# Nanobody substitutions at the interface with elongation factor 1-beta

The target was elongation factor 1-beta from an unclassified Candidatus Micrarchaeota organism.

Target sequence: MADVAITFKVLPQGIEEFESVKSEIAKMNPHSIGEEPIAFGFKAVRVTFVMGDEGGVDELEQKLGAITGVSSVDTVSVGRIN

Starting nanobody, numbered sequentially along the chain: QLQLVESGGGLVQPGGSLRLSCEASGSTVRIVIWAWYRQAPGKQRELVAWITRKGSNNYADSVKGRFTISRDNAKNTVYLQMNSLRPEDTAIYYCAAIYMEGGEYSYHWGKGTPVTVSS

The two are predicted to dock like this:
């Protein structure tokens, strides 16, 4: 069974929403979670999930996008873990 | 190669209105966030408003209800409609853009357009 690591960058709707958005993403039990300062006071949440290779990336992206305070979700890498 | 050009600034009386524009050119990148900042003499640059690719927006408390940010994707342009202007709105207004290129965020500032609100 091969696993896949999927990394998303999640942009909050505003600067003040960053901490609550990060907290909600952490509840999804990601493999890793961090922050990425961008510019103008904005930060994105950088999050990696590990899952089986039978699909589900689109569902995960949708779930992230549905979090209150999220303005965008971008899938930035997808790779198999040997 | 991304260039941001602001326009629409000027001198206006208190209670008046101005519409600022900022057009992006010279690039095929997709802008994730447009923002307007302002800097009054002797003050730090402050956020005024921002708008995302999906149209979500936010405003500084000091301008809520008076300013409206919008974007026109066909013209690759962001606008700031400023109504009920006050002397404390006097500043140089900068547009800013955050975009993603190759999986990384980058940003660019415009050169600024001055706005003076005075009797």
């Amino acid at each position: 069974m091969a696993d896949v690591a999927i990394t998303f960058k999640v942009l909050p709707q505003g600067i003040e929403e960053f901490e609550s958005v990060k907290s909600e993403i952490a509840k999804m039990n990601p493999h890793s979670i961090g922050e990425e300062p961008i510019a103008f006071g904005f930060k994105a949440v950088r999050v990696t999930f590990v899952m089986g290779d039978e699909g589900g990336v689109d569902e995960l992206e949708q779930k992230l996008g549905a979090i209150t305070g999220v303005s965008s979700v971008d899938t930035v890498s997808v790779g198999r873990i040997n | 190669q991304l260039q941001l050009v602001e326009s629409g600034g000027g001198l206006v009386q208190p209670g008046g209105s101005l519409r600022l524009s900022c057009e992006a050119s010279g690039s095929t990148v997709r802008i994730v966030i447009w923002a307007w900042y302002r800097q009054a003499p002797g003050k730090q640059r402050e956020l005024v408003a921002w708008i995302t690719r999906k149209g979500s927006n936010n405003y500084a408390d000091s301008v809520k209800g008076r300013f409206t940010i919008s974007r026109d994707n066909a013209k690759n342009t962001v606008y700031l409609q400023m109504n009920s202007l006050r002397p404390e709105d006097t500043a140089i207004y900068y547009c800013a853009a955050i975009y993603m290129e190759g999986g990384e965020y980058s940003y660019h500032w415009g050169k600024g357009t001055p706005v003076t609100v005075s009797s």

All structures and binding outcomes described here are computed predictions, with no experimental measurements behind them.

## The CDR loops and the target's Lys9 to Glu17 stretch

The first step combined S56R and I98V and was expected to enhance affinity. In CDR2, Arg56 kept serine's contact with target Gln13 and added salt bridges to Glu16 and Glu17. In CDR3, the smaller Val98 retained target Phe40 but lost Ile38 and Phe42. Charge pairing plausibly outweighed the lost packing, although neither substitution was tested alone. Both entered the baseline, the best design so far.

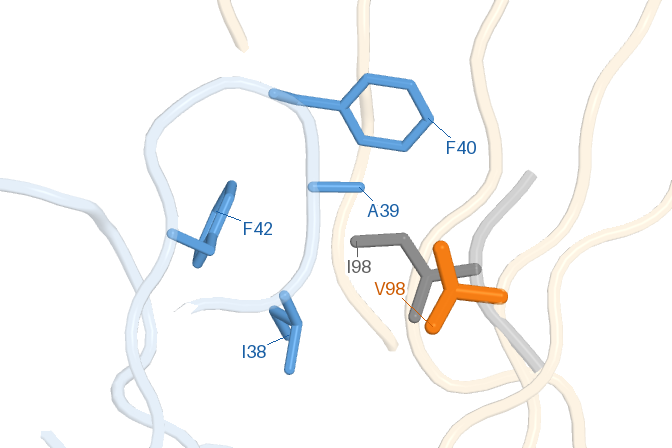
I98V is shown with target Ile38, Phe40 and Phe42, with the old side chain gray, the new one orange and target residues blue. Here and below, any dashes link polar atoms that lie close in one sampled model; the text follows the consensus of the predictions, so the two can differ.

Y105E was predicted to be very harmful and was discarded. Tyr105 in CDR3 had rested against target Lys9, Glu36, Ile38 and Ala44, whereas the glutamate variant could not be placed reliably on the target. Losing the ring and bringing negative charge near Glu36 may both have contributed.

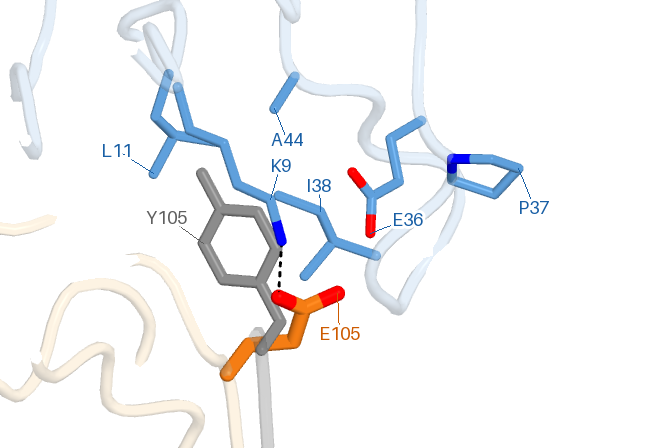
Y105E is shown with target Lys9, Glu36, Ile38 and Ala44.

R53L was expected to help and was retained. Arg53 in CDR2 had only grazed target Ser71, and leucine lay just as lightly against Ser71 and Ser72. These marginal contacts did not explain the gain.

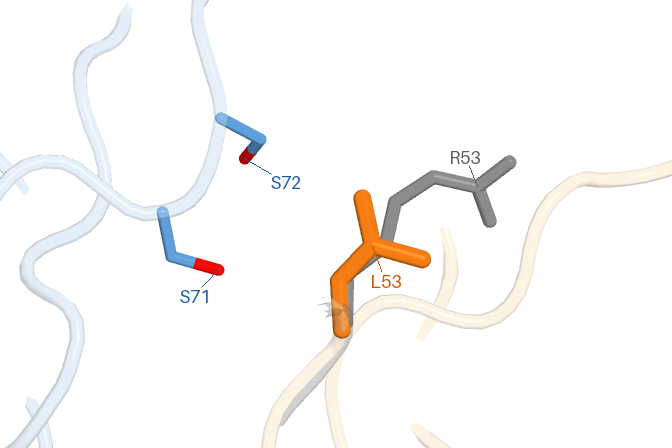
R53L appears beside target Ser71 and Ser72.

V32N left predicted affinity about the same, so valine stayed. Asn32 in CDR1 preserved the contact with target Leu11 and added a hydrogen bond to Ser72, which may only have repaid the cost of taking a polar group out of water.

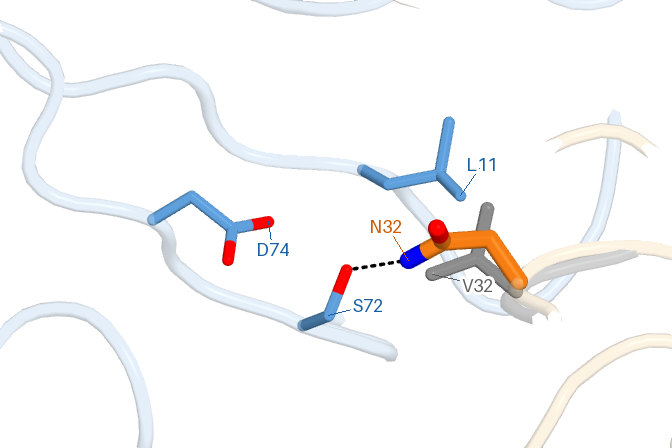
Target Leu11, Ser72 and Asp74 are drawn around V32N.

The R56H variant was predicted to bind worse and was dropped. Histidine still touched target Gln13 and formed a hydrogen bond to it, but lost arginine's salt bridge to Glu17. A shorter, mostly neutral side chain probably suited this acidic patch less well.

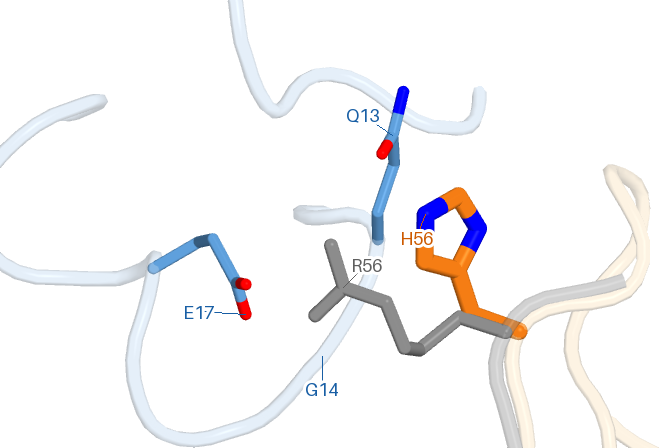
R56H is shown with target Gln13, Gly14 and Glu17.

V32D was predicted to be helpful and joined the baseline. Aspartate kept valine's contact with target Leu11 and formed a hydrogen bond to Ser72, despite lying near the similarly charged Asp74. Binder Lys54 also gained contact with target Gln13. Because asparagine had bonded to Ser72 without benefit, that bond alone did not account for the improvement.

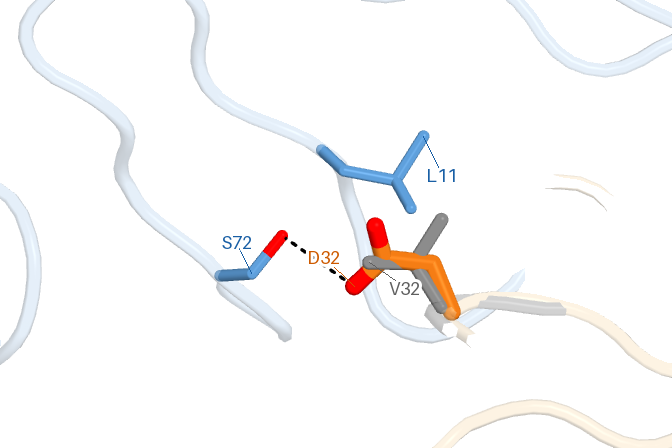
V32D appears with target Leu11 and Ser72.

## CDR3 and the target's strands

Y105G was expected to reduce affinity sharply and was rejected. Glycine made no lasting contact where tyrosine had covered target Lys9, Ile38 and Ala44. Nearby, binder Met100 lost target Val76, and binder Glu104 lost its salt bridge to target Lys9. The ring therefore seemed both to supply packing and to steady the surrounding loop.

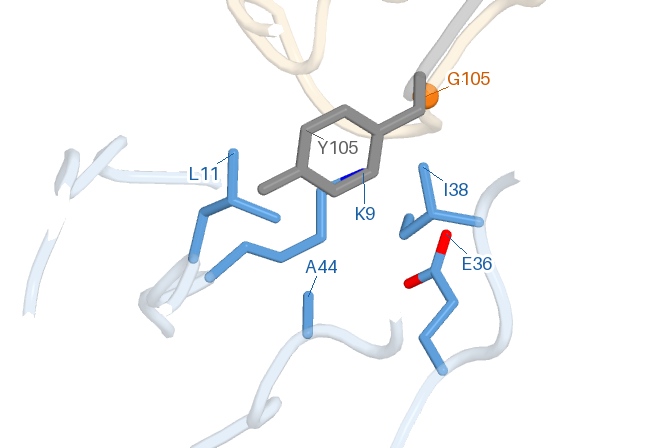
Target Lys9, Ile38 and Ala44 are drawn around Y105G.

A96L was predicted to be harmless but offered no advantage, and alanine was kept. Leucine turned a glancing contact with target Phe40 into fuller packing. Losses elsewhere, including the contact between binder Tyr105 and target Lys9, may have cancelled that gain.

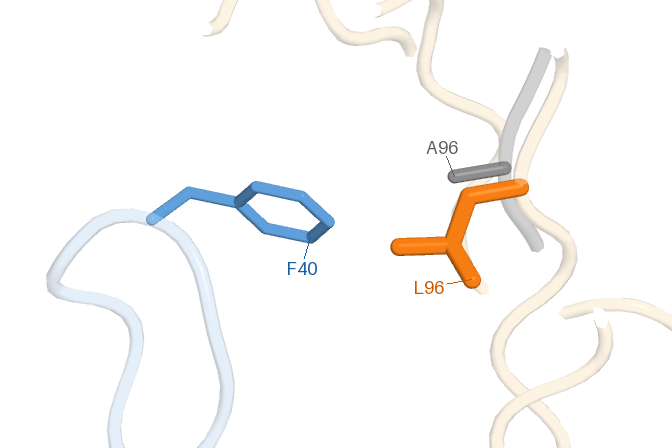
A96L is shown beside target Phe40.

Together, K54N and Y105F were expected to hurt, and neither was adopted. In CDR2, Asn54 exchanged lysine's hydrogen bond to the backbone of target Val70 for one to Ser71. Phe105 kept tyrosine's contacts and added target Leu11 and Glu36. Although the CDR3 backbone gained hydrogen bonds to target Asp74, binder Arg30 lost its salt bridge to that residue, and binder Asp32 lost its bond to target Ser72. This polar rearrangement may have been costly, but could not be assigned to either substitution.

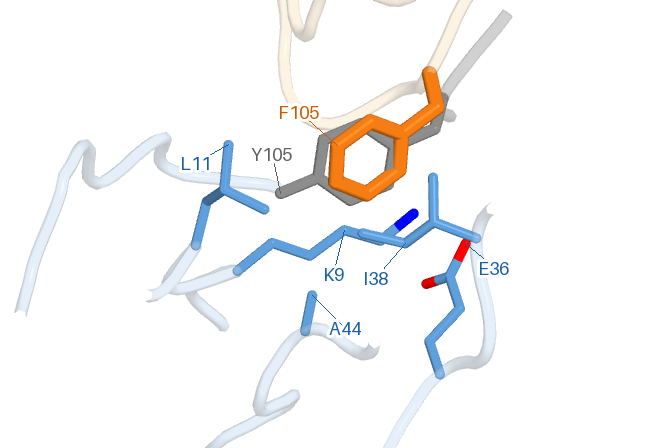
Y105F appears with target Lys9, Leu11, Glu36, Ile38 and Ala44.

G103I made little difference to expected affinity and was not carried forward. Isoleucine preserved glycine's backbone hydrogen bond to target Lys9 and also reached Val76, suggesting that the backbone mattered more here than added bulk.

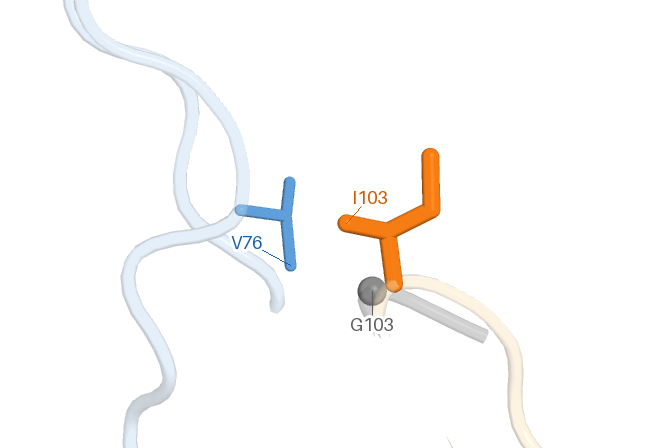
G103I is shown beside target Val76.

With V98L, the nanobody was predicted to bind about equally well, so the baseline stood. Valine had leaned on target Phe40, whereas leucine met Ile38, apparently an even trade of hydrophobic contacts.

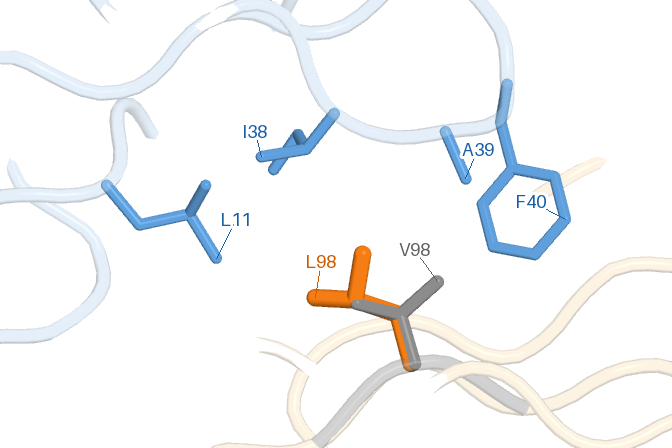
Target Leu11, Ile38 and Phe40 are drawn around V98L.

## The surface around target Phe40 and Phe42 and its flanks

The pair I33F and R56K was predicted to bind far worse and was discarded. Phe33 in CDR1 kept isoleucine's contacts with target Leu11, Phe40 and Phe42 and added Ile38. Lys56 paired with target Glu16 as well as Glu17, but lost arginine's contact with Gln13. The contacts did not readily explain so large a decline. Crowding by the ring was one possibility, but neither substitution was isolated.

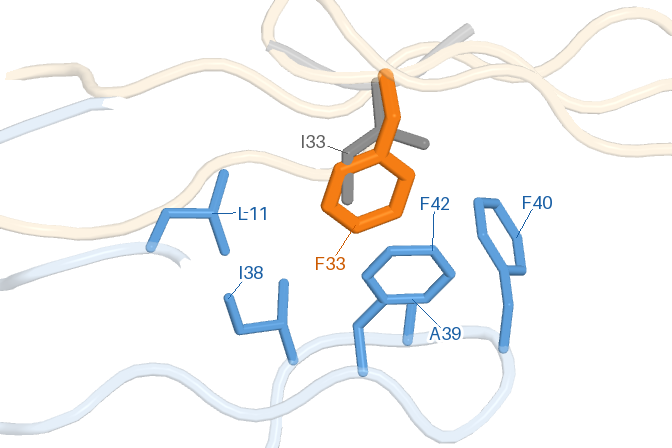
I33F is shown with target Leu11, Ile38, Phe40 and Phe42.

The step combining S106L and Y107T was expected to enhance affinity, and both entered the baseline. Neither serine nor leucine at CDR3 position 106 touched the target consistently, and Thr107 only brushed target Ala39 and Phe40, where tyrosine had sat against Phe40. Binder Trp50 gained contact with target Gly14. The benefit may have been indirect, through loop shape, and could have come from either change.

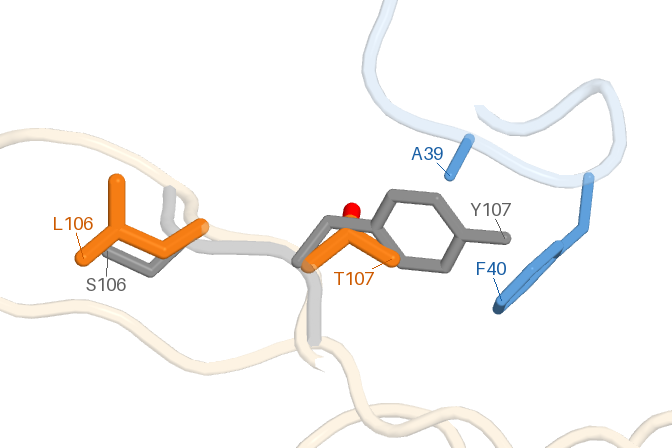
S106L and Y107T appear with target Ala39 and Phe40.

M100Y was predicted to be harmful, so methionine remained. Met100 in CDR3 had spanned target Lys9, Asp74 and Val76, whereas tyrosine missed Val76. A flexible side chain probably followed this strand surface better than a rigid ring.

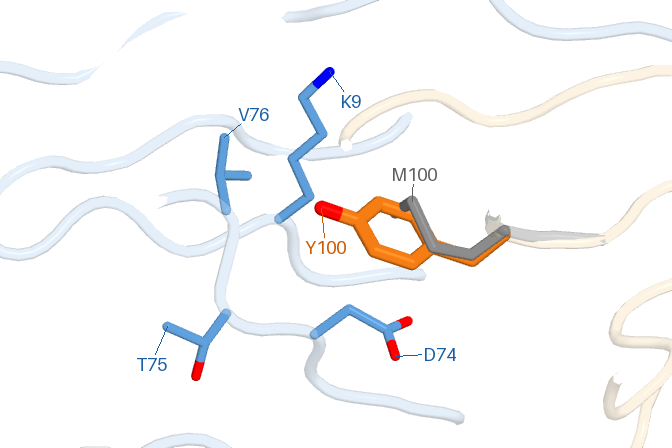
Target Lys9, Asp74 and Val76 are drawn around M100Y.

T52S was expected neither to help nor to hurt, and threonine was kept. Serine preserved the hydrogen bond from this CDR2 position to the backbone of target Gln13 but gave up packing against Gln13 and Phe42. The hydroxyl common to both residues thus appeared more important than threonine's methyl group.

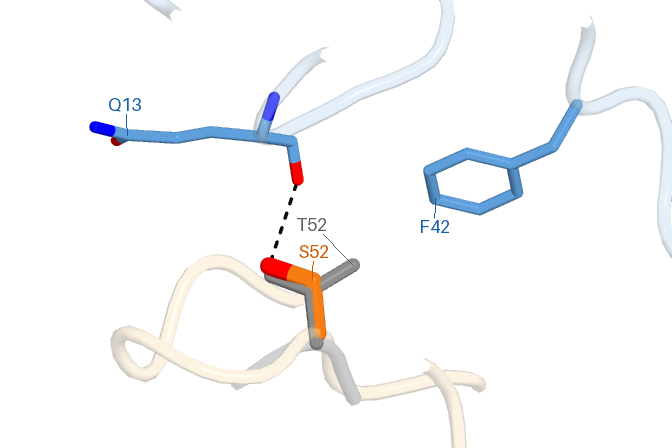
T52S is shown with target Gln13 and Phe42.

Combining W50F with T52Y was expected to reduce affinity greatly, and the pair was rejected. Phe50 kept target Phe42 and gained Phe40, but lost tryptophan's contacts with Gly14 and Ile15. Tyr52 lay against target Gln13, Gly14 and Phe42 without threonine's hydrogen bond to the Gln13 backbone. Binder Ile33, Lys54 and Arg56 also lost contacts, suggesting that the pair disturbed the seating of CDR2 and its neighbours. The share of each substitution remained unresolved.

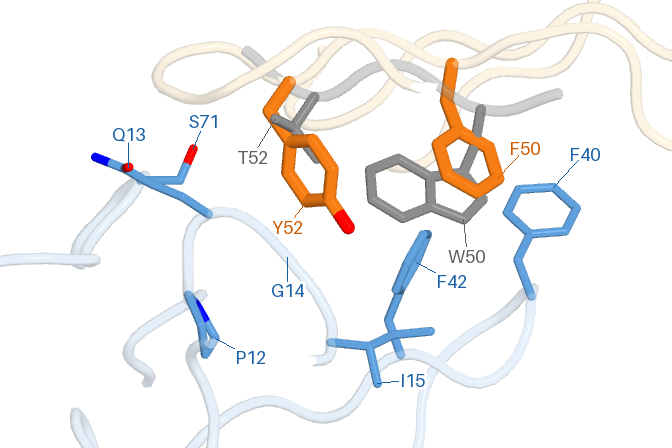
W50F and T52Y appear with target Gln13, Gly14, Ile15, Phe40 and Phe42.

## The interface as a whole

The best design carried V32D, R53L, S56R, I98V, S106L and Y107T. It was predicted to bind far better than the starting nanobody, with a confidently modelled interface.

Final sequence: QLQLVESGGGLVQPGGSLRLSCEASGSTVRIDIWAWYRQAPGKQRELVAWITLKGRNNYADSVKGRFTISRDNAKNTVYLQMNSLRPEDTAIYYCAAVYMEGGEYLTHWGKGTPVTVSS

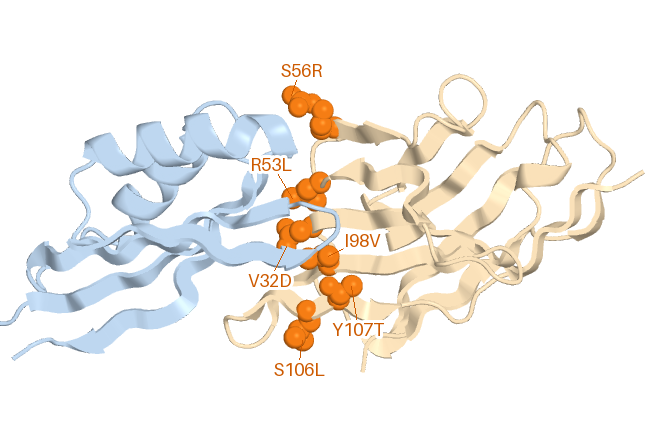
The final complex is shown with the target pale blue, the binder pale orange and side chains that differ from the start as orange spheres.

The predictions favored hydrophobic coverage of target Leu11, Ile38, Phe40 and Phe42, supplied by binder Ile33, Tyr37, Trp50, an aliphatic residue at 98 and the ring of Tyr105. Beside this patch, they favored flexible Met100 across the target's strands, while binder Gly103 and Glu104 made polar contacts with target Lys9.

Around the rim, the preferred binder residues were arginine at 56 facing target Glu17, aspartate at 32 facing target Ser72, and a small hydroxyl side chain at 52 for the target's Gln13 backbone. Binder Leu53 and the Leu106 and Thr107 pair were also favored, despite little direct contact.

The predictions argued against removing the ring at binder position 105, placing histidine at 56 or tyrosine at 100, and the combinations I33F with R56K, W50F with T52Y, and K54N with Y105F. Extra bulk at 96 or 103 was tolerated, but added contact alone did not reliably improve predicted binding.